Client: The target is a stress-response A/B barrel domain-containing protein from Porphyromonas.

Target sequence: MALKHYVLFGFQTEISEEKKRGLLKDIQKDFHNLPEQIVELQDLRIEININPNEQYDFILIATVADLSALSIYAKHEAHQILVQKYIKPYCSLRACVDTQE

Starting nanobody, numbered sequentially along the chain: QVQLQESGGGLVQPGGSLRLSCSASGSNFSDLNMGWYRQALGKQRELVANILINDETRYIDSVKGRFTISRDNAKNMVYLQMNSLKPEDTAVYFCNARDNDFDRGNRVYEYWGQGTQVTVSS

Folding the sequences together gives this model.
Amino acid sequence: MALKHYVLFGFQTEISEEKKRGLLKDIQKDFHNLPEQIVELQDLRIEININPNEQYDFILIATVADLSALSIYAKHEAHQILVQKYIKPYCSLRACVDTQE
Amino acid sequence: QVQLQESGGGLVQPGGSLRLSCSASGSNFSDLNMGWYRQALGKQRELVANILINDETRYIDSVKGRFTISRDNAKNMVYLQMNSLKPEDTAVYFCNARDNDFDRGNRVYEYWGQGTQVTVSS
Repeated sequence: MALKHYVLFGFQTEISEEKKRGLLKDIQKDFHNLPEQIVELQDLRIEININPNEQYDFILIATVADLSALSIYAKHEAHQILVQKYIKPYCSLRACVDTQE
Repeated sequence: QVQLQESGGGLVQPGGSLRLSCSASGSNFSDLNMGWYRQALGKQRELVANILINDETRYIDSVKGRFTISRDNAKNMVYLQMNSLKPEDTAVYFCNARDNDFDRGNRVYEYWGQGTQVTVSS
């Protein structure tokens, strides 16, 4: 049994397309490393929106064992560093759903 | 939750300067992205400048080199220094704050001041 944590993010409208592309590359790189730093995080993927008519820019898909593991991942220092670096300064939209098989 | 109060607007001649101030009350000021917007008569509100929690700044092209945004987290203040003012800068200027801490609030919160009038005419 695994819990999937899906989070859609959108950047602030004031950010240029060039800046968004740079941020997306850096976000993918840095978040890709989190499973090696957080034992409760089984997998993490960043997938980029390619449809210019949609307002979200990327999706984060995290796999954890359960809601307890999700909480540990969410509060983990390595995750919070990336939130402060990429999410809080630049993102203006968020939607989330948690599912379990 | 956050209250914003602008000051420093007024009437100035072309080429003059004004400094707008915005005081913020409420917790977590250092976690707020701050900005100045303006709305000229009959126009839509537009971004002028913003300053992010990491101190990164942005300006619209029409004000680059003339306007400077800054913040003082110890005083809960954000400023807009406006130099070389032109008649087209005439507008109501609004202070804006955005709280992008999704972990605590579940949503982005946005706050606006009441606005301060800037008039540039001879």

Consultant: The structures and effects described here are computed predictions, assessed at the binding interface, rather than measurements.

Client: What does F to K at position 102, in the binder's CDR3, do?

Consultant: F102 lies against target I87 and the stretch from C91 to R94. The candidate ranks far lower, and the starting design remains the incumbent. No reliable binding pose emerges, perhaps because a flexible, charged chain cannot replace a flat hydrophobic ring.

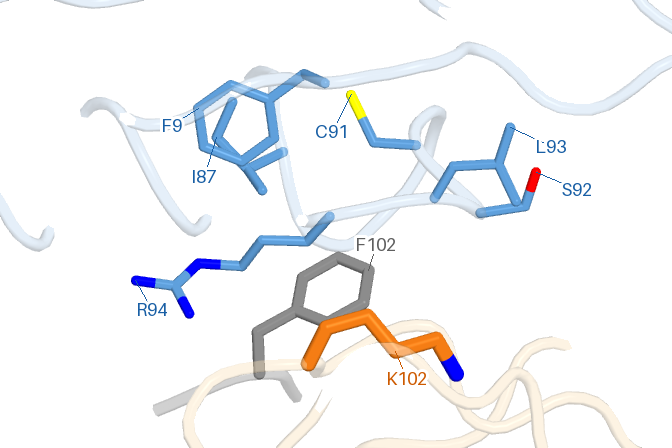
F to K at position 102 near target F9, I87 and C91 to R94, with the old side chain gray, the new one orange and target residues blue. Each close-up shows one of several predicted models, with close polar atoms joined by dashes; the discussion ignores those that don't recur across predictions.

Client: And D to T at position 99, in the same loop?

Consultant: D99 has no lasting contact with the target. This candidate comes out ahead in the prediction and becomes the incumbent. T99 hydrogen-bonds to target K88, as does the backbone of binder N100, while binder D31 packs against that lysine. Binder F102 shifts toward target F9, leaving C91, S92 and L93. Better engagement of K88 probably accounts for the gain.

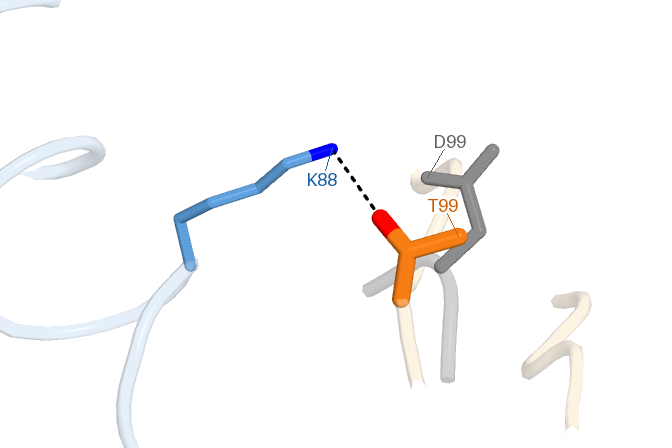
D to T at position 99, beside target K88.

Client: How about N to R at position 106, further along CDR3?

Consultant: N106 rests against target R94 and hydrogen-bonds to it. The mutation is expected to reduce affinity sharply, so it is dropped. The complex cannot be placed with confidence, plausibly because a long, positive side chain now faces another arginine.

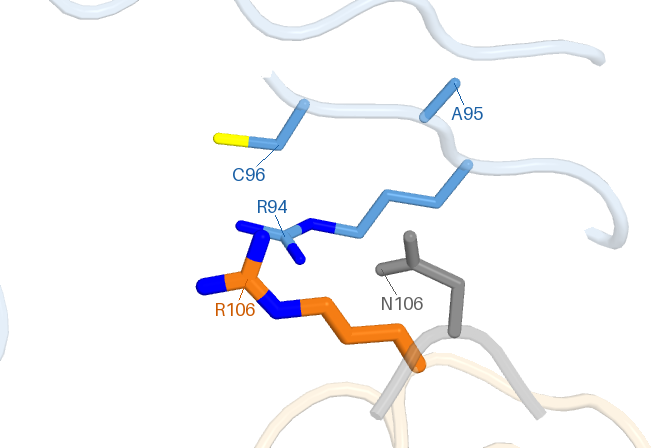
N to R at position 106, with target R94, A95 and C96.

Client: What happens with I to Y at position 53, in CDR2?

Consultant: I53 sits against target K88 and P89. Tyrosine comes out far behind in the prediction, and isoleucine stays. With no dependable pose to inspect, I can only suggest that the ring is too bulky for this spot on the target loop.

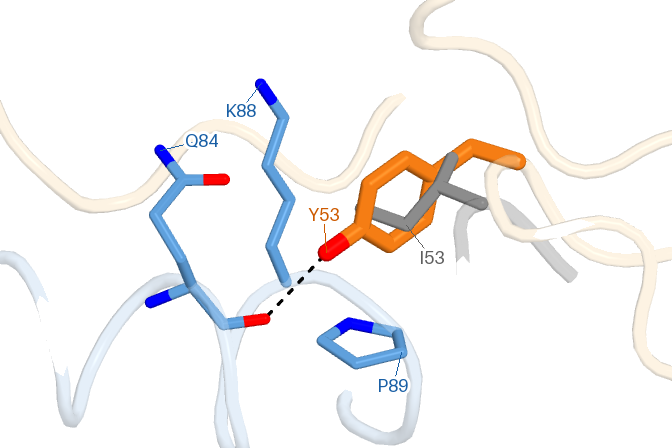
I to Y at position 53, near target Q84, K88 and P89.

Client: What about F to W at position 102?

Consultant: In the incumbent, F102 touches target F9, I87 and R94. The candidate is expected to be a much weaker binder and is set aside. W102 reaches target I87, C91, L93 and R94, but binder D31 and the N100 backbone lose their contacts with target K88. The larger ring may fit only by displacing the loop, so aromatic character alone seems insufficient.

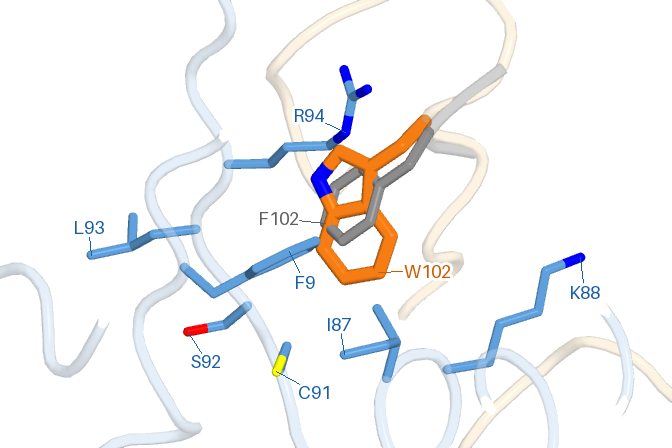
F to W at position 102, among target F9, I87, K88 and C91 to R94.

Client: How does R to W at position 98, in CDR3, fare?

Consultant: R98 forms a salt bridge with target E14. The candidate ranks lower, leaving the incumbent in place. W98 packs against target Q12, P89 and C91, while binder R58 ends up near the like-charged target K19. The added packing apparently fails to repay the lost charge pair.

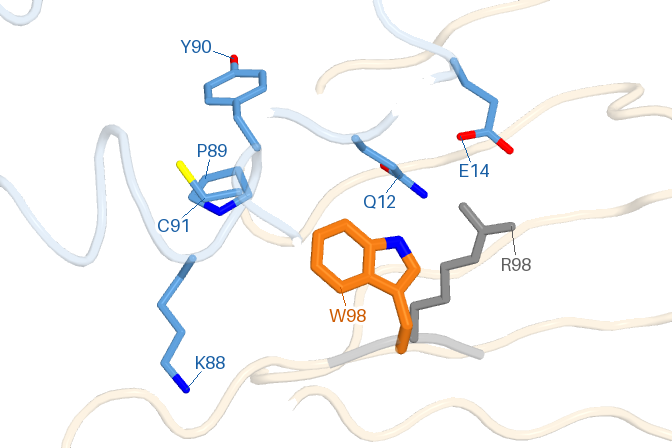
R to W at position 98, with target Q12, E14 and K88 to C91.

Client: And V to L at position 108, also in CDR3?

Consultant: V108 leans on target S92. Leucine is expected to enhance affinity, and it joins T99 in the incumbent. It still touches S92, but binder F102 returns to target C91, S92 and L93, giving up F9, and binder D31 leaves target K88. The longer hydrophobic side chain may help seat CDR3 along the target strand.

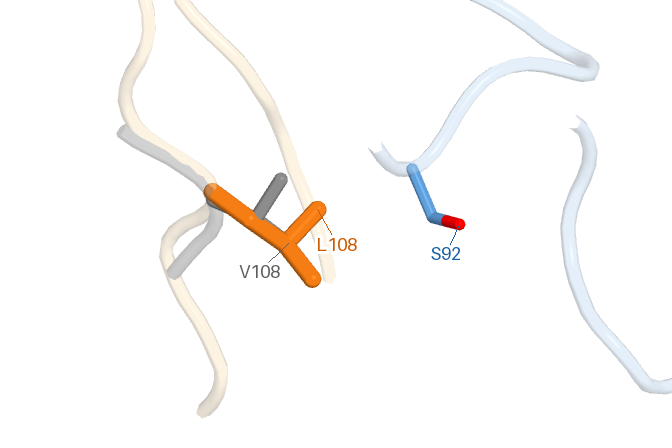
V to L at position 108, beside target S92.

Client: Does D to G at position 55, in CDR2, matter?

Consultant: D55 makes no persistent contact with the target. The candidate ranks about level with the incumbent, which is retained. Glycine makes none either, so this side chain probably contributes little to the interface.

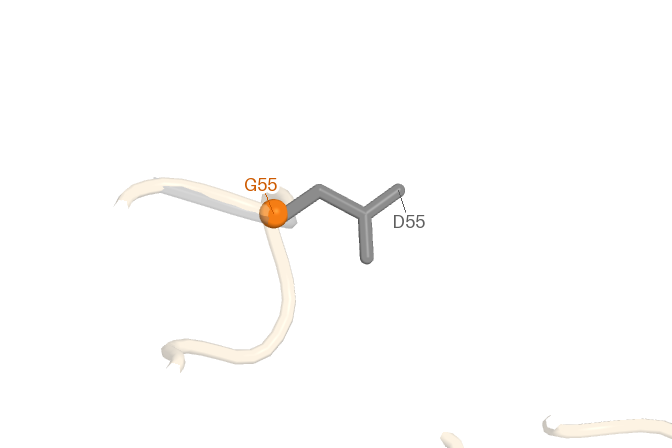
D to G at position 55, with no target residue close enough to draw.

Client: What does N to E at position 100, in CDR3, do?

Consultant: N100 hydrogen-bonds to the backbone of target K88 and C91, and its own backbone also bonds to K88. Glutamate ranks far lower and is discarded. No convincing pose is found. Asparagine's amide can donate hydrogen bonds to backbone carbonyls, whereas a longer, negative carboxylate cannot, which may explain the result.

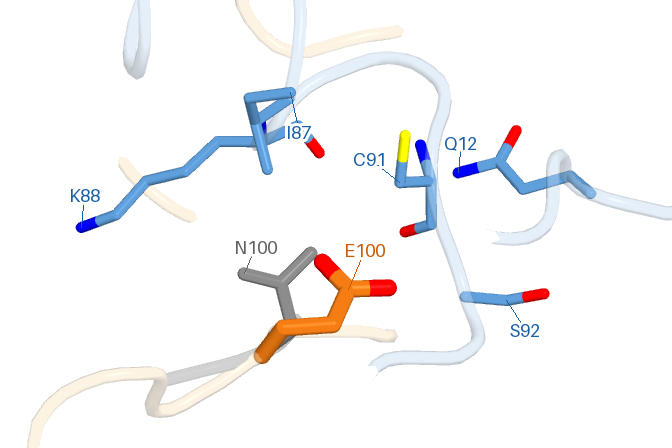
N to E at position 100, near target Q12, I87, K88, C91 and S92.

Client: And D to E at position 103, in that loop?

Consultant: D103 only grazes target Q80 and V83. The mutation is expected to reduce affinity, so aspartate stays. E103 is just as peripheral, yet the backbones of binder F102 and G105 lose their hydrogen bonds to target R94. Although binder N100 gains a bond to the target's I87 backbone, the extra methylene seems to disturb the loop's fit.

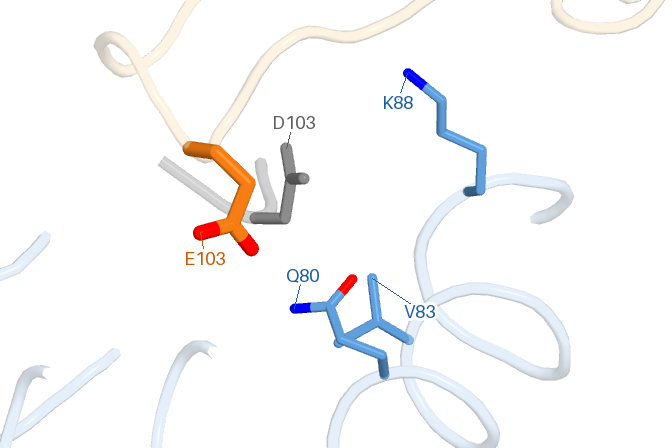
D to E at position 103, with target Q80, V83 and K88.

Client: How about R to L at position 98?

Consultant: The incumbent's R98 still pairs with target E14. Leucine comes out behind in the prediction and is not kept. It merely brushes target Q12, and binder G105 loses its bond to target R94, though some contacts form elsewhere. As with tryptophan, the missing salt bridge is the likely cost.

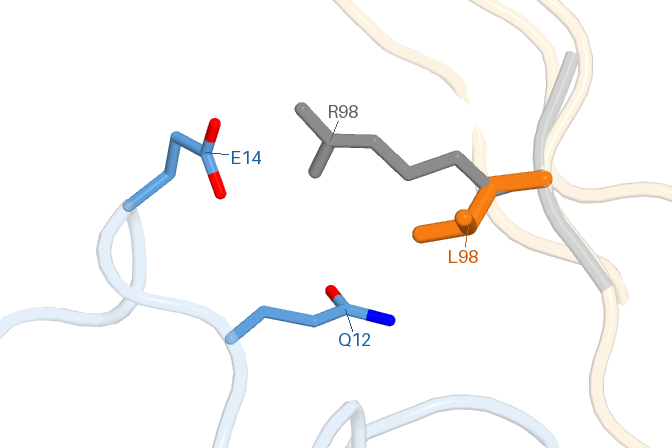
R to L at position 98, near target Q12 and E14.

Client: What happens with R to I at position 58, in CDR2?

Consultant: R58 has only glancing contact with target Q12, E14, I15 and Y90. This candidate is expected to be a stronger binder and takes over as the incumbent, carrying T99 and L108. I58 packs against target E14 and I15, binder N33 and N50 gain hydrogen bonds to target Q12, and binder D103 settles against target K88. A compact hydrophobic side chain probably fits here more closely than a mobile, charged one.

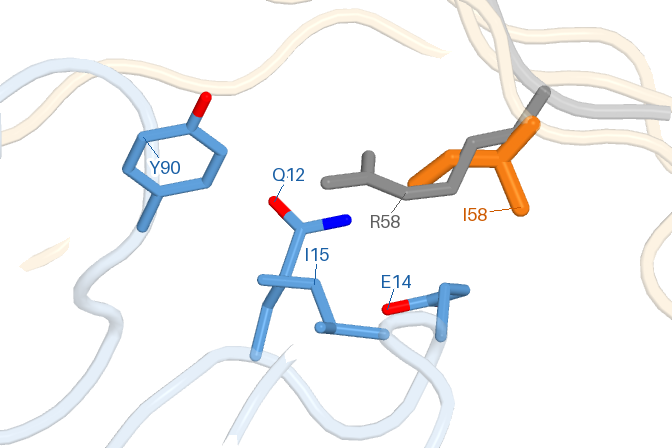
R to I at position 58, with target Q12, E14, I15 and Y90.

Client: And E to A at position 56, nearby?

Consultant: E56 makes a salt bridge with target K19, and both packs against and hydrogen-bonds to target Y90. Alanine ranks lower, so the incumbent holds. A56 scarcely reaches Y90, and binder D103 loses its packing and salt bridge with target K88. Glutamate's reach and charge both appear useful.

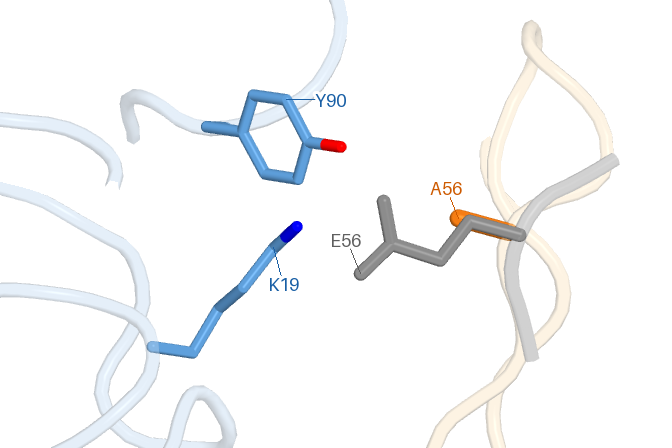
E to A at position 56, beside target K19 and Y90.

Client: What about N to K at position 100?

Consultant: N100 packs against target K88 and is hydrogen-bonded to K88 and C91. The candidate is expected to be a far weaker binder and is dropped. K100 still bonds to the backbone of both, but it packs on C91 instead, and binder F102 loses target C91, S92 and L93. Hydrogen bonding alone seems insufficient if a longer side chain crowds out the phenylalanine.

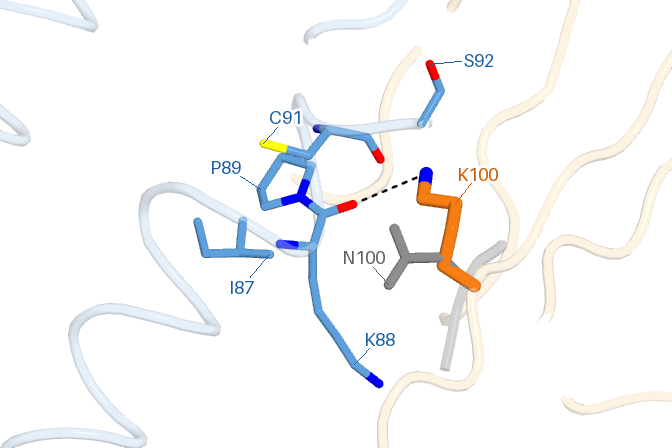
N to K at position 100, among target I87, K88, P89, C91 and S92.

Client: How does L to Q at position 108 fare?

Consultant: L108 rests on target S92. Glutamine comes out behind in the prediction, and leucine is retained. Q108 keeps that contact, but binder F102 loses target L93 and its backbone bond to R94, and binder N100 loses its backbone bond to target K88. A polar side chain may support the loop less well.

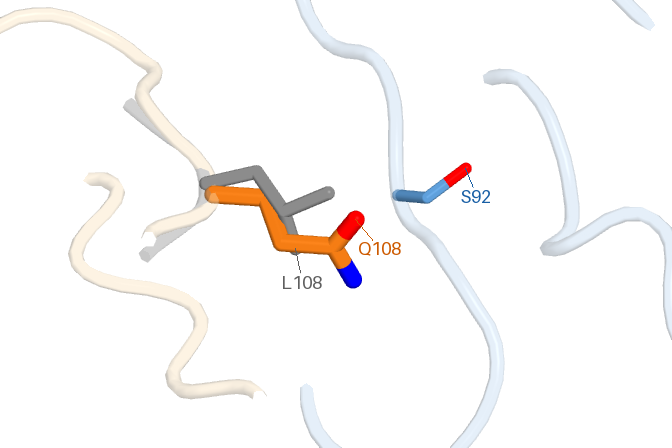
L to Q at position 108, beside target S92.

Client: And F to V at position 102?

Consultant: F102 now covers target I87 and C91 through R94, with a backbone bond to R94. Valine ranks much lower and is rejected. It only skims target Q80 and K88, and binder N33 and N50 lose their bonds to target Q12. Valine is presumably too small, so with lysine and tryptophan in mind, this site seems to select for both shape and hydrophobicity.

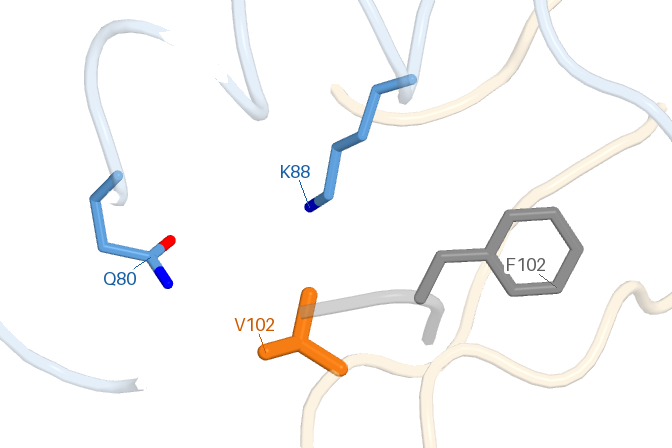
F to V at position 102 near target Q80 and K88, with the old binder laid onto the new pose.

Client: What does N to I at position 100 do?

Consultant: N100 ties CDR3 to target K88 and C91 through hydrogen bonds. The mutation is expected to reduce affinity greatly, so asparagine stays. I100 packs against target C91 and S92 without those bonds, while binder F102 moves off C91 toward target V83 and K88. Taken with glutamate and lysine, this suggests the site needs a side chain that is both short and polar.

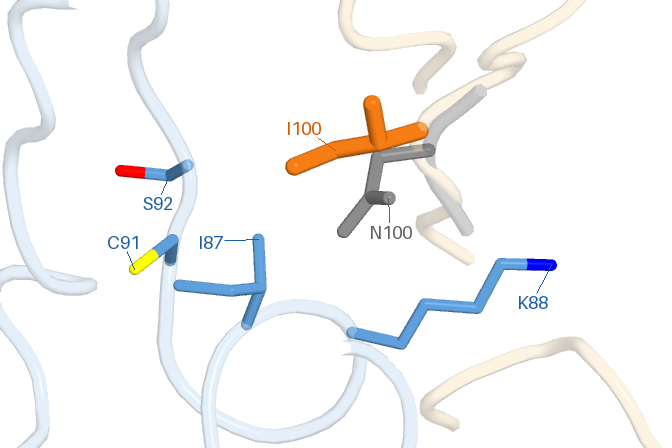
N to I at position 100, with target I87, K88, C91 and S92.

Client: How about L to N at position 108?

Consultant: L108 again starts out against target S92. Asparagine comes out far behind in the prediction, leaving the incumbent unchanged. N108 adds a hydrogen bond to the S92 backbone, but the backbones of binder N100 and F102 lose their bonds to target K88 and R94. As with glutamine, losing hydrophobic support for the loop seems the likely problem, and a new local bond does not offset it.

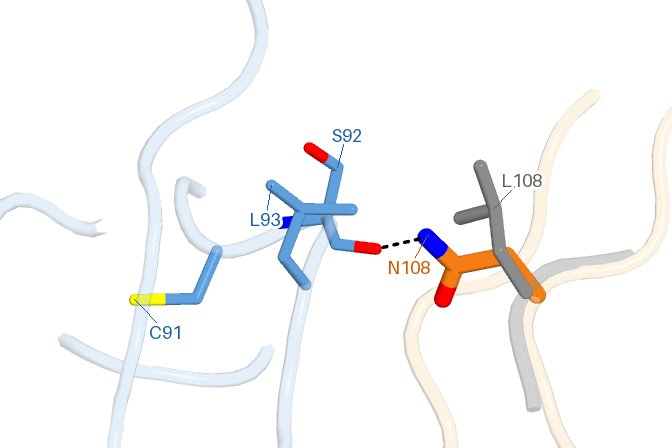
L to N at position 108, near target C91, S92 and L93.

Client: Which design is best overall?

Consultant: It is the incumbent with D to T at position 99, V to L at position 108 and R to I at position 58. It ranks far higher than the start, and its interface is predicted with confidence.

Final sequence: QVQLQESGGGLVQPGGSLRLSCSASGSNFSDLNMGWYRQALGKQRELVANILINDETIYIDSVKGRFTISRDNAKNMVYLQMNSLKPEDTAVYFCNARTNDFDRGNRLYEYWGQGTQVTVSS

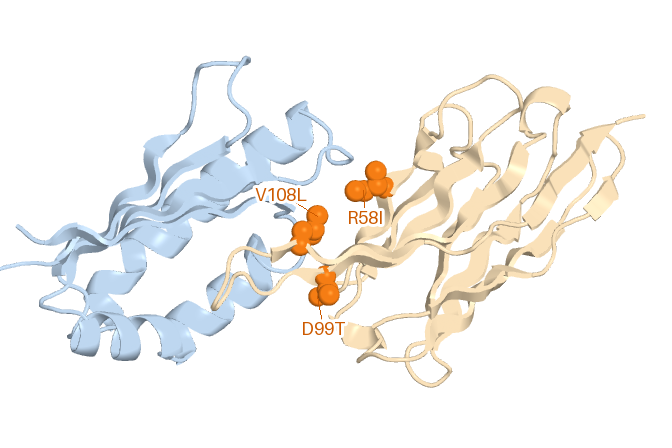
The whole final complex, with the target pale blue, the binder pale orange and side chains that differ from the start as orange spheres.

Client: What does this target want from a binder?

Consultant: The predictions favor a closely fitted CDR3 along target I87 to R94. Binder position 102 wants phenylalanine for packing, and position 100 wants asparagine's short amide for the target backbone at K88 and C91. Leucine at 108 beside target S92 and asparagine at 106 against target R94 support that fit, with threonine preferred to aspartate at 99 and aspartate to glutamate at 103.

Elsewhere, they favor complementary charges, with binder R98 facing target E14 and binder E56 facing target K19. Isoleucine suits both position 53, against target K88 and P89, and position 58, against target E14 and I15.

The predictions argue against removing those salt bridges, adding bulk at 53, placing arginine at 106, putting a polar amide at 108, or changing the size or chemistry of 100 and 102. A new local contact often fails to help when the rest of CDR3 loses its hold.